# Interface mutations in a nanobody designed against a bacterial nucleotidyltransferase

## The starting design and its site

The starting design was a nanobody (VHH) with this sequence: EVQLVESGGGVVQPGRSLRLSCAASGFTLSSYGMHWVRQAPGKGLEWIGNINRDGKIYDNPSLKSLVTISRDDSTNTLYLQMNSLRAEDTAIYYCARFGSDYNDEDYWGKGTLVTVSS

Its target was a bacterial nucleotidyltransferase, or possibly one domain of it: MSIDISNLKSALDTLKSSIKTLNANRTCNFADMLEDSCIKRFEYTLEIARKLMKKVLKKVYGITEEELTVNNTFRFMQGYNFITNWENWKEYNEKRNNTAHEYDLIKSRKLIDLIPQFIEDTDFLIEKLEEKLPKND

Modelled complex:
Amino acid sequence: MSIDISNLKSALDTLKSSIKTLNANRTCNFADMLEDSCIKRFEYTLEIARKLMKKVLKKVYGITEEELTVNNTFRFMQGYNFITNWENWKEYNEKRNNTAHEYDLIKSRKLIDLIPQFIEDTDFLIEKLEEKLPKND
Amino acid sequence: EVQLVESGGGVVQPGRSLRLSCAASGFTLSSYGMHWVRQAPGKGLEWIGNINRDGKIYDNPSLKSLVTISRDDSTNTLYLQMNSLRAEDTAIYYCARFGSDYNDEDYWGKGTLVTVSS
Repeated sequence: MSIDISNLKSALDTLKSSIKTLNANRTCNFADMLEDSCIKRFEYTLEIARKLMKKVLKKVYGITEEELTVNNTFRFMQGYNFITNWENWKEYNEKRNNTAHEYDLIKSRKLIDLIPQFIEDTDFLIEKLEEKLPKND
Repeated sequence: EVQLVESGGGVVQPGRSLRLSCAASGFTLSSYGMHWVRQAPGKGLEWIGNINRDGKIYDNPSLKSLVTISRDDSTNTLYLQMNSLRAEDTAIYYCARFGSDYNDEDYWGKGTLVTVSS
């Protein structure tokens, strides 16, 4: 059974590009649109990462869907050494949920502030997935 | 009252084997997923493996050749057999039942210390 991480890598690359563009254009009159792009790409990347985490835990480690609450998913991923700080991942998920119901500029800016750390944490996850999961030749 | 009590720890020489037990009371082991987890000095928690409700056993792949998880339903006891022990296997070993959508509480034993030392 193969587990494909290419979509996560692609999503993270587009998020990295978006945050770089935003940082270079903070004072432009279209900065709001760049912020919206960063938020959407963060949400997309997080969803792909969460689905991939659950898939790994079920297929490789036999964790049942019943046990895969949001917090347990991150705790198990840390326990199997795929991530280093499950509370960061809990915060990413909470911040994503807070912006999903209603647009709020202050909440959006706080979420954007987390993106650099999220990128680092997701890079680590990708590295561990590549290291620990069987490779296709 | 849910209780988990680990036993069987101690000092062993490298290359030897050790069997840990986890006696459960207050619930039926076969009704829940059960986990073995360890914590080496100064390190975070590392999952060793689990046995789910239907009896399927899953080991951490990095440890799979060294550990065997089993369950005795007649004594309500979970076991961890460890072989070819190394110094890096020194840790406190816990058995645990984790929360779910139906019950959000985790239950842990107090742990049993395994020291691998010459």

All structures and binding outcomes were computed rather than measured. Residues were numbered sequentially along each chain, not by an antibody scheme.

The nanobody sat on a mostly helical surface. Its CDR2 lay along target Tyr61 to Glu66, while binder His35, Trp47 and Phe98 gathered around target Phe76. Framework residues also met target Tyr61, Gly79 and Tyr80, and CDR3 reached target Glu66, Asn72 and Arg75.

Each candidate was made from the best design so far, called the parent sequence, and replaced it only if predicted to bind better.

## CDR3 beside target Glu66 and Arg75

The first candidate carried S100T, at a CDR3 serine that rested against target Glu66. In the predictions, this mutation seemed favorable to binding, and it was carried forward. Binder Thr100 kept the same contact, so the contacts did not explain the gain. Threonine retains the hydroxyl and adds a methyl branch, which may have improved packing or steadied the loop.

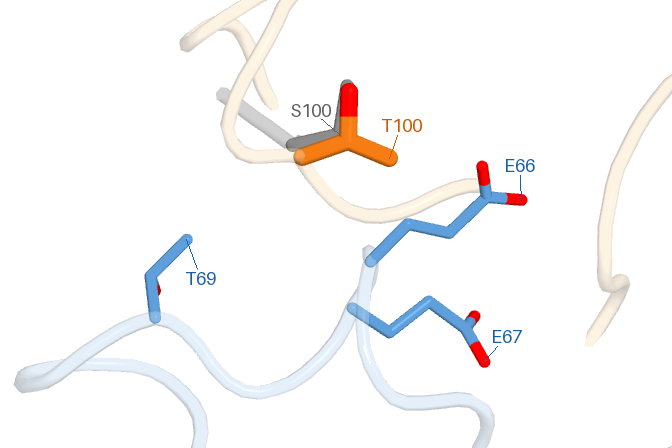
S100T is shown with the old side chain in gray, the new one in orange, and target Glu66, Glu67 and Thr69 in blue. Each close-up shows one of several predicted models, with close polar atoms joined by dashes; the description keeps to bonds found in a majority of the models.

D106E lengthened binder Asp106, which formed a salt bridge with target Arg75. Following this mutation, the target was predicted to be bound far worse than by the parent sequence. No reliable pose emerged, so new contacts could not be assigned. Because the charge was preserved, side-chain geometry may have mattered in this particular parent.

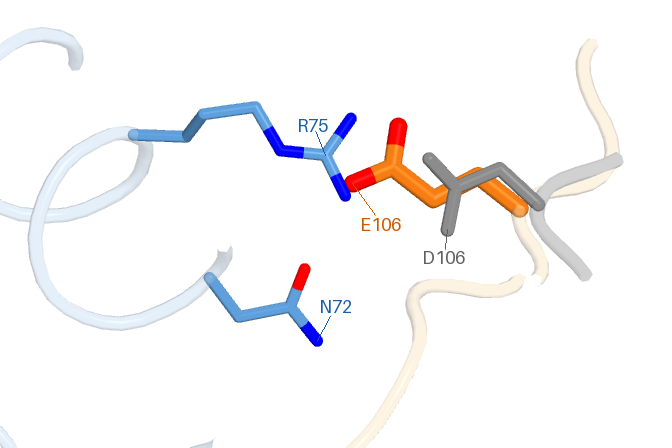
D106E is laid onto the parent's pose beside target Asn72 and Arg75.

## CDR1, CDR2 and CDR3 around target Gly62 to Glu67

H35W+N52I changed two binder residues: His35 in CDR1, which hydrogen-bonded to target Glu67 and lay against Phe76, and Asn52 in CDR2, which only grazed target Gly62 and Thr64. The binder bearing this pair was predicted to hold the target far less well than the parent sequence. It could not be placed with confidence. Losing the histidine's hydrogen bond was one plausible cause, although the two mutations were not separated.

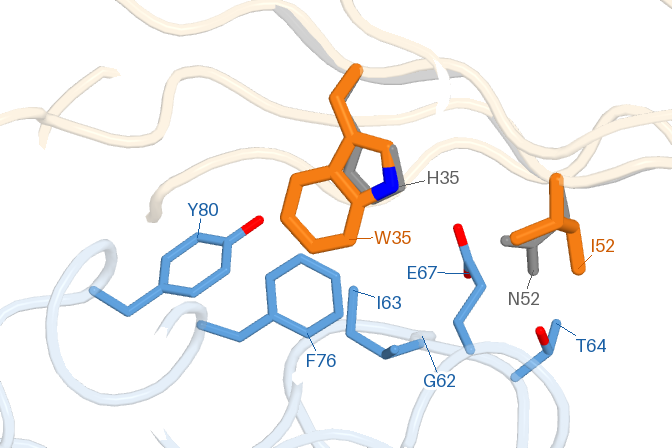
H35W+N52I is overlaid on the parent's pose among target Gly62, Thr64, Glu67 and Phe76.

N52Y altered only binder Asn52, with its marginal contacts to target Gly62 and Thr64. With this mutation, the binder was expected to bind much less strongly. The modelling gave no dependable complex. The asparagine's faint contacts did not explain so large a loss, which may have reflected an effect on the shape of CDR2.

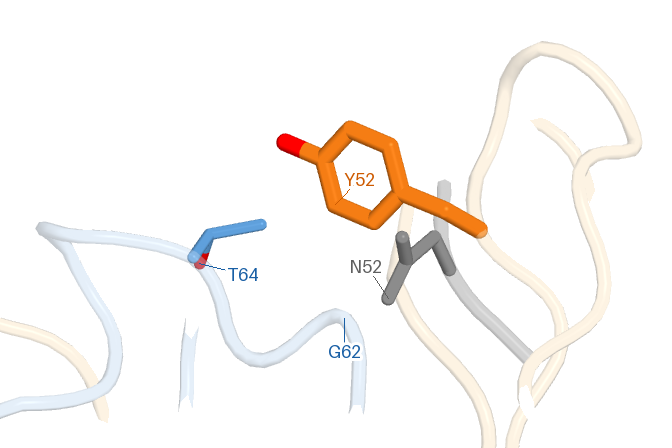
N52Y is shown near target Gly62 and Thr64.

R53K+D101Q changed two binder residues that met target Glu66, Arg53 through a salt bridge and Asp101 through a hydrogen bond between backbones. Due to these mutations, the modelled interaction was reinforced, and both entered the parent sequence. Lys53 preserved the salt bridge, while Gln101 kept the backbone bond and added packing against Glu66. Removing a negative charge beside the target's run of glutamates, Glu65 to Glu67, probably helped, but neither mutation was tested alone.

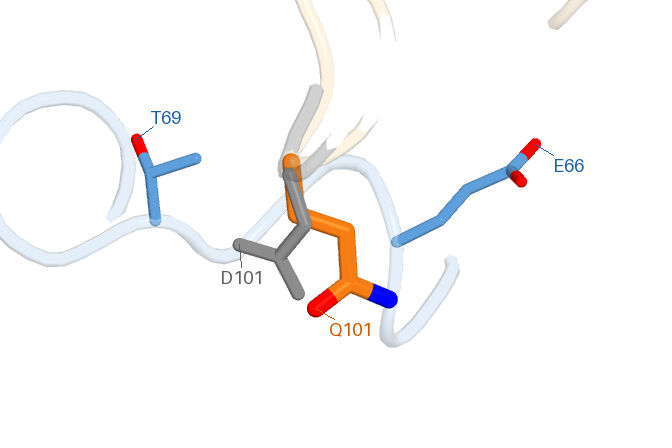
D101Q is shown beside target Glu66 and Thr69.

H35Y replaced the binder histidine that bonded to target Glu67 and touched Phe76. Placed in the parent sequence, it appeared strongly unfavorable to predicted binding. No trustworthy pose was found. Tyrosine is also aromatic and can form hydrogen bonds, so the result suggested that the site depended on histidine's smaller size or the placement of its ring nitrogens.

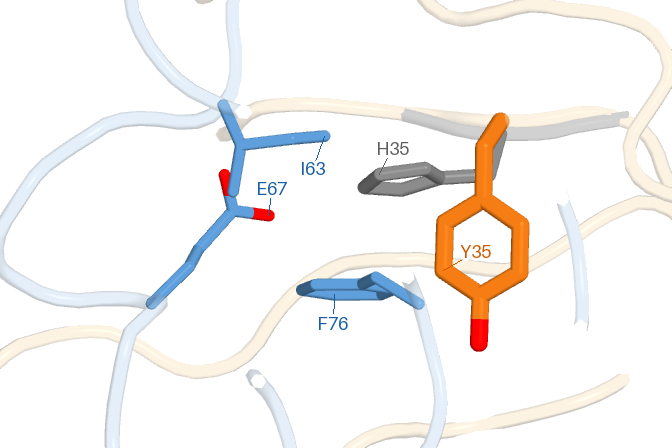
H35Y is laid onto the parent's pose with target Ile63, Glu67 and Phe76.

## The Tyr61 edge, the acidic stretch and the Phe76 patch of the target

Y58A+T100S shortened binder Tyr58, which lay against target Tyr61 and Gly62, and binder Thr100, which in this parent touched target Glu66 and Glu67. After these mutations, the target was expected to be held far more weakly than by the parent sequence. The binder's position was uncertain. Both changes removed packing surface, and the second undid an earlier gain, but their shares of the loss could not be told apart.

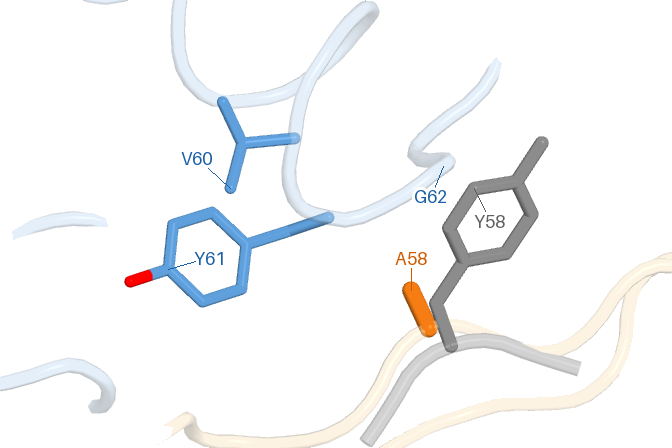
Y58A is superimposed on the parent's pose near target Val60, Tyr61 and Gly62.

H35N+T100Y put a small amide in place of binder His35, the partner of target Glu67 and Phe76, and a large ring in place of binder Thr100, next to target Glu66 and Glu67. The resulting binder was computed to adhere far worse than the parent sequence. No convincing arrangement emerged. Asparagine may have failed to reproduce the histidine's contacts, or tyrosine may have crowded the acidic stretch.

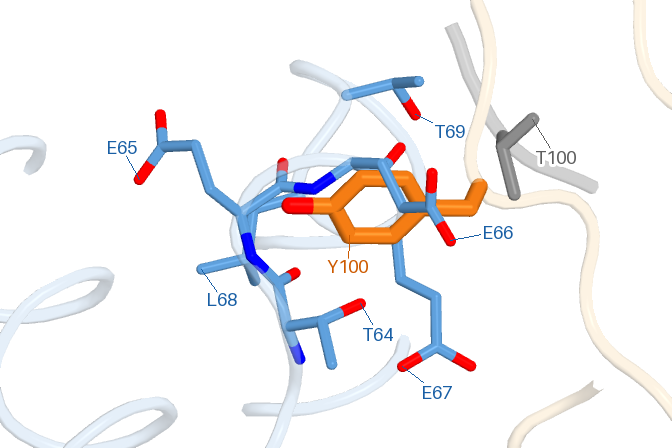
T100Y is laid onto the parent's pose along target Thr64 to Thr69.

N50R+Y58E introduced two charges into CDR2. Binder Asn50 had hydrogen-bonded to the backbone of target Tyr61, and binder Tyr58 had covered Tyr61 and Gly62. When mutated in this way, the binder was predicted to bind much less strongly. Its new contacts could not be established. A long arginine could have been a poor substitute for a short amide at a backbone bond, and glutamate may have been costly to shield from water against an aromatic ring.

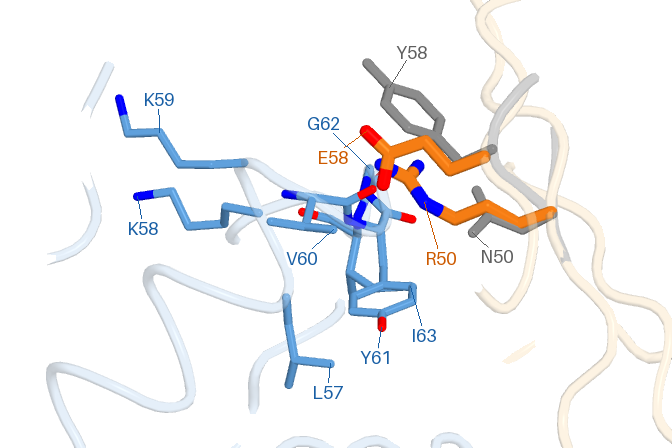
N50R+Y58E is overlaid on the parent's pose along target Leu57 to Ile63.

Y58A+F98L removed two binder rings, that of Tyr58 from target Tyr61 and Gly62, and that of Phe98 from target Phe76. The predicted interaction was essentially undisturbed, and the parent sequence was retained. Ala58 still touched Tyr61, Leu98 still met Phe76, and binder Asn52 gained a hydrogen bond to the backbone of target Gly62. Neither ring was indispensable in this combination, perhaps because smaller nonpolar side chains let the binder settle into a compensating fit.

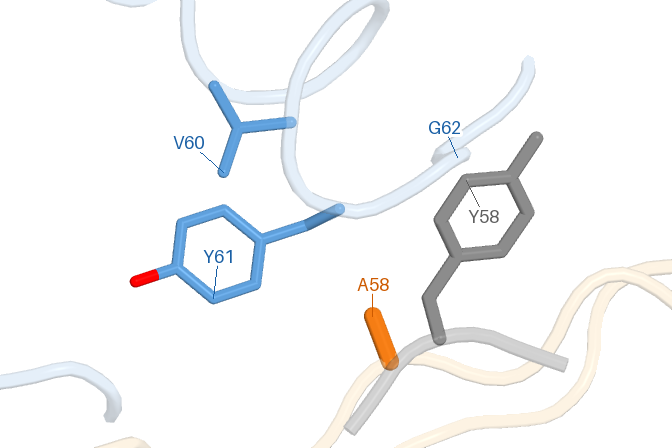
Y58A is shown with target Val60, Tyr61 and Gly62.

N50M+T100W placed larger, hydrophobic residues at binder Asn50, which bonded to the backbone of target Tyr61, and binder Thr100, which touched target Glu66 and Glu67. The pair seemed highly unfavorable to computed binding. The nanobody adopted another pose, in which Met50 had no consistent partner and Trp100 lay on target Phe76, Gly79 and Tyr80. Tryptophan may have suited that aromatic patch better than the glutamates, but the patch was where binder Trp47 sat in the original arrangement.

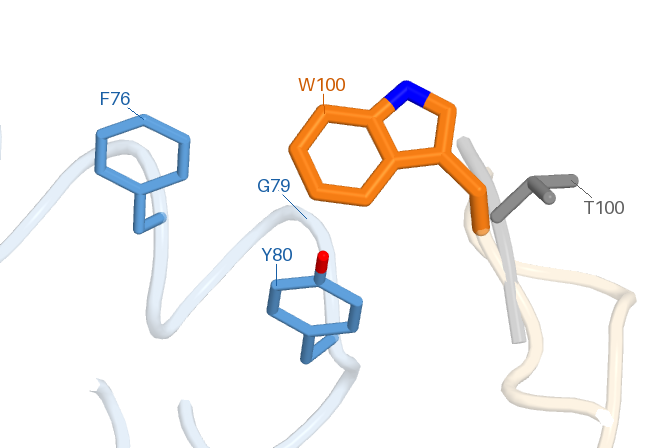
T100W is shown with target Phe76, Gly79 and Tyr80, with the parent binder laid onto the new pose.

## CDR3 and the target's charged side chains

Q101K+D106E changed binder Gln101, which met target Glu66 through packing and a backbone hydrogen bond, and binder Asp106, the salt-bridge partner of target Arg75. Following these mutations, the target was predicted to be bound better than by the parent sequence, and both were kept. Lys101 retained the Glu66 contacts and added a salt bridge to target Glu65, despite approaching the similarly charged target Lys54. Glu106 maintained the bridge to Arg75.

The added charge pair was a plausible source of the gain, although Q101K was not isolated. D106E had fared badly alone in an earlier parent, so its effect apparently depended on the surrounding sequence.

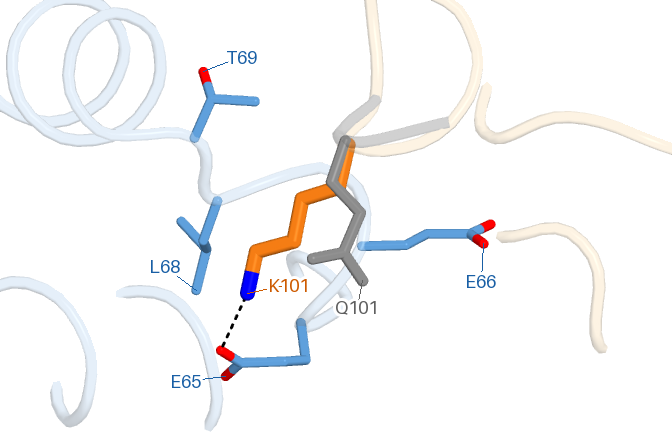
Q101K is shown beside target Glu65, Glu66, Leu68 and Thr69.

## CDR2 and CDR3 against target Tyr61 and Glu66

Y58T exchanged the binder ring lying on target Tyr61 and Gly62 for a short, branched side chain. The binder bearing it was predicted to grip the target far less well than the parent sequence. No pose was well supported. Lost packing may have contributed, but since alanine had been tolerated alongside F98L, threonine's shape and polarity or the absence of that second mutation could also have mattered.

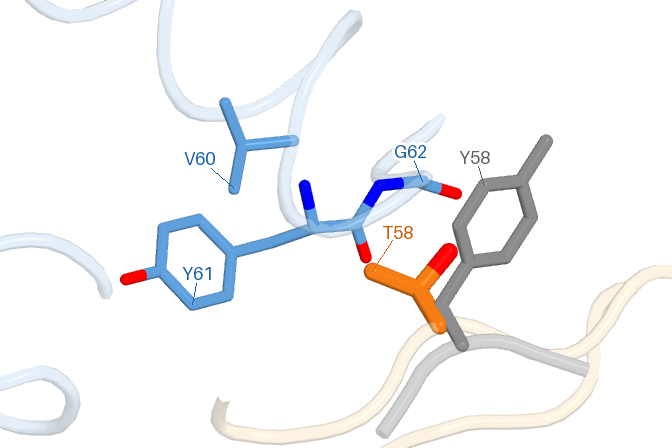
Y58T is laid onto the parent's pose beside target Val60, Tyr61 and Gly62.

T100S removed a methyl group from binder Thr100, which rested on target Glu66. With serine restored, the binder was expected to bind much less strongly. The complex could not be modelled reliably. The direction agreed with that of the first candidate, supporting the inference that threonine's branch aided packing or the conformation of CDR3.

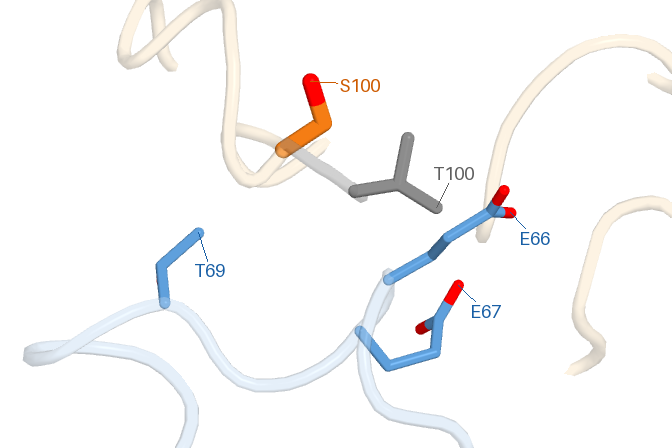
T100S is shown near target Glu66, Glu67 and Thr69.

Y58A+K101S trimmed binder Tyr58, on target Tyr61 and Gly62, and binder Lys101, which paired with target Glu65 and contacted Glu66. Owing to these mutations, the computed interaction was severely undermined. No credible placement was obtained. Serine could not supply the salt bridge and alanine offered less packing surface, so either loss, or both, may have been responsible.

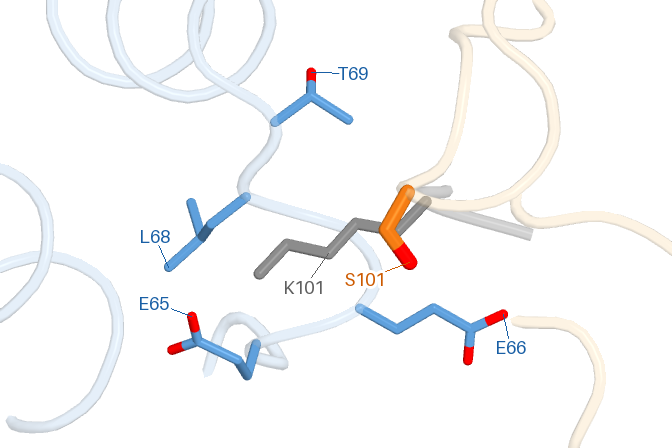
K101S is shown with target Glu65, Glu66, Leu68 and Thr69.

## The surface around target Glu67

H35W+Y102D enlarged binder His35, which engaged target Glu67 and Phe76, and put an acid in place of binder Tyr102, which leaned on target Glu66. In the parent sequence, the pair appeared unfavorable to predicted binding. The pose changed: Trp35 lay against target Asn72, Arg75 and Phe76 with no bond to Glu67, while Asp102 touched target Val70 and hydrogen-bonded to its backbone. The bulkier ring, or repulsion between the aspartate and the target's glutamates, may have driven the shift.

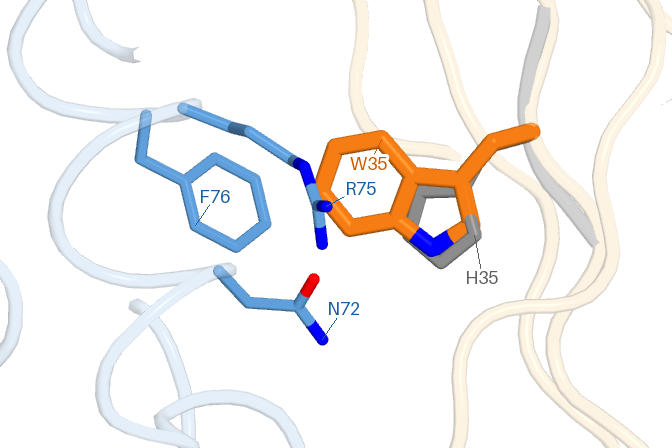
H35W is shown with target Asn72, Arg75 and Phe76, with the parent binder overlaid on the new pose.

N52Y+Y58Q changed binder Asn52, which in this parent rested on target Thr64, and binder Tyr58, on target Tyr61 and Gly62. After these mutations, the target was predicted to be bound less well than by the parent sequence. Tyr52 contacted target Ile63, Thr64 and Glu67 and hydrogen-bonded to Glu67. Gln58 still met Tyr61 and Gly62 and bonded to the backbone of target Val60. These added contacts did not explain the decline, though new hydrogen bonds do not always repay the cost of taking polar groups out of water.

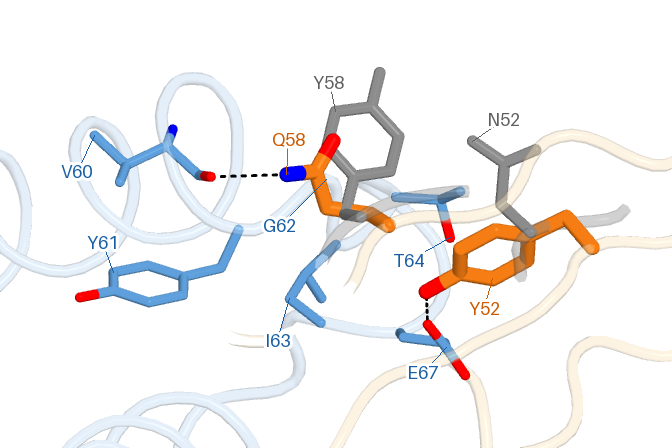
N52Y+Y58Q is shown with target Val60 to Thr64 and Glu67.

## The interface as a whole

The best design came from the Q101K+D106E candidate. It differed from the start by R53K+S100T+D101K+D106E and was predicted to bind far better, with a confidently modelled interface.

Its sequence was: EVQLVESGGGVVQPGRSLRLSCAASGFTLSSYGMHWVRQAPGKGLEWIGNINKDGKIYDNPSLKSLVTISRDDSTNTLYLQMNSLRAEDTAIYYCARFGTKYNDEEYWGKGTLVTVSS

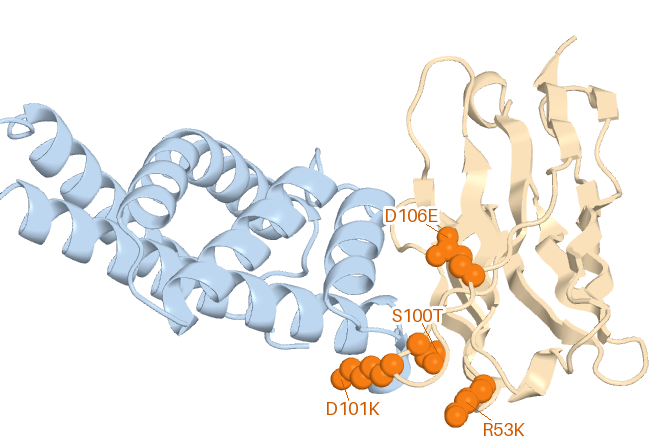
The whole final complex is shown with the target in pale blue, the binder in pale orange, and side chains that differ from the start as orange spheres.

The predictions favored a binder that combined nonpolar packing around target Phe76 with positive charge beside the target's glutamates. Binder Trp47, never varied, covered target Phe76, Gly79 and Tyr80, supported by Phe98 and by His35, whose ring also bonded to target Glu67. Along the acidic stretch, the preferred binder residues were lysines at 53 and 101, Tyr102, and a small, branched Thr100, the best-isolated preference in the series. An acid at binder position 106 paired with target Arg75, although glutamate was favored only together with Lys101. In CDR2, the predictions favored compact amides at 50 and 52 and tyrosine at 58, where alanine was tolerated only alongside Leu98.

The predictions argued against replacing binder His35, against serine or large rings at position 100, against bulkier residues at 50 or 52, and against shortening Tyr58 on its own. Several of these preferences rested on paired mutations and were correspondingly less certain.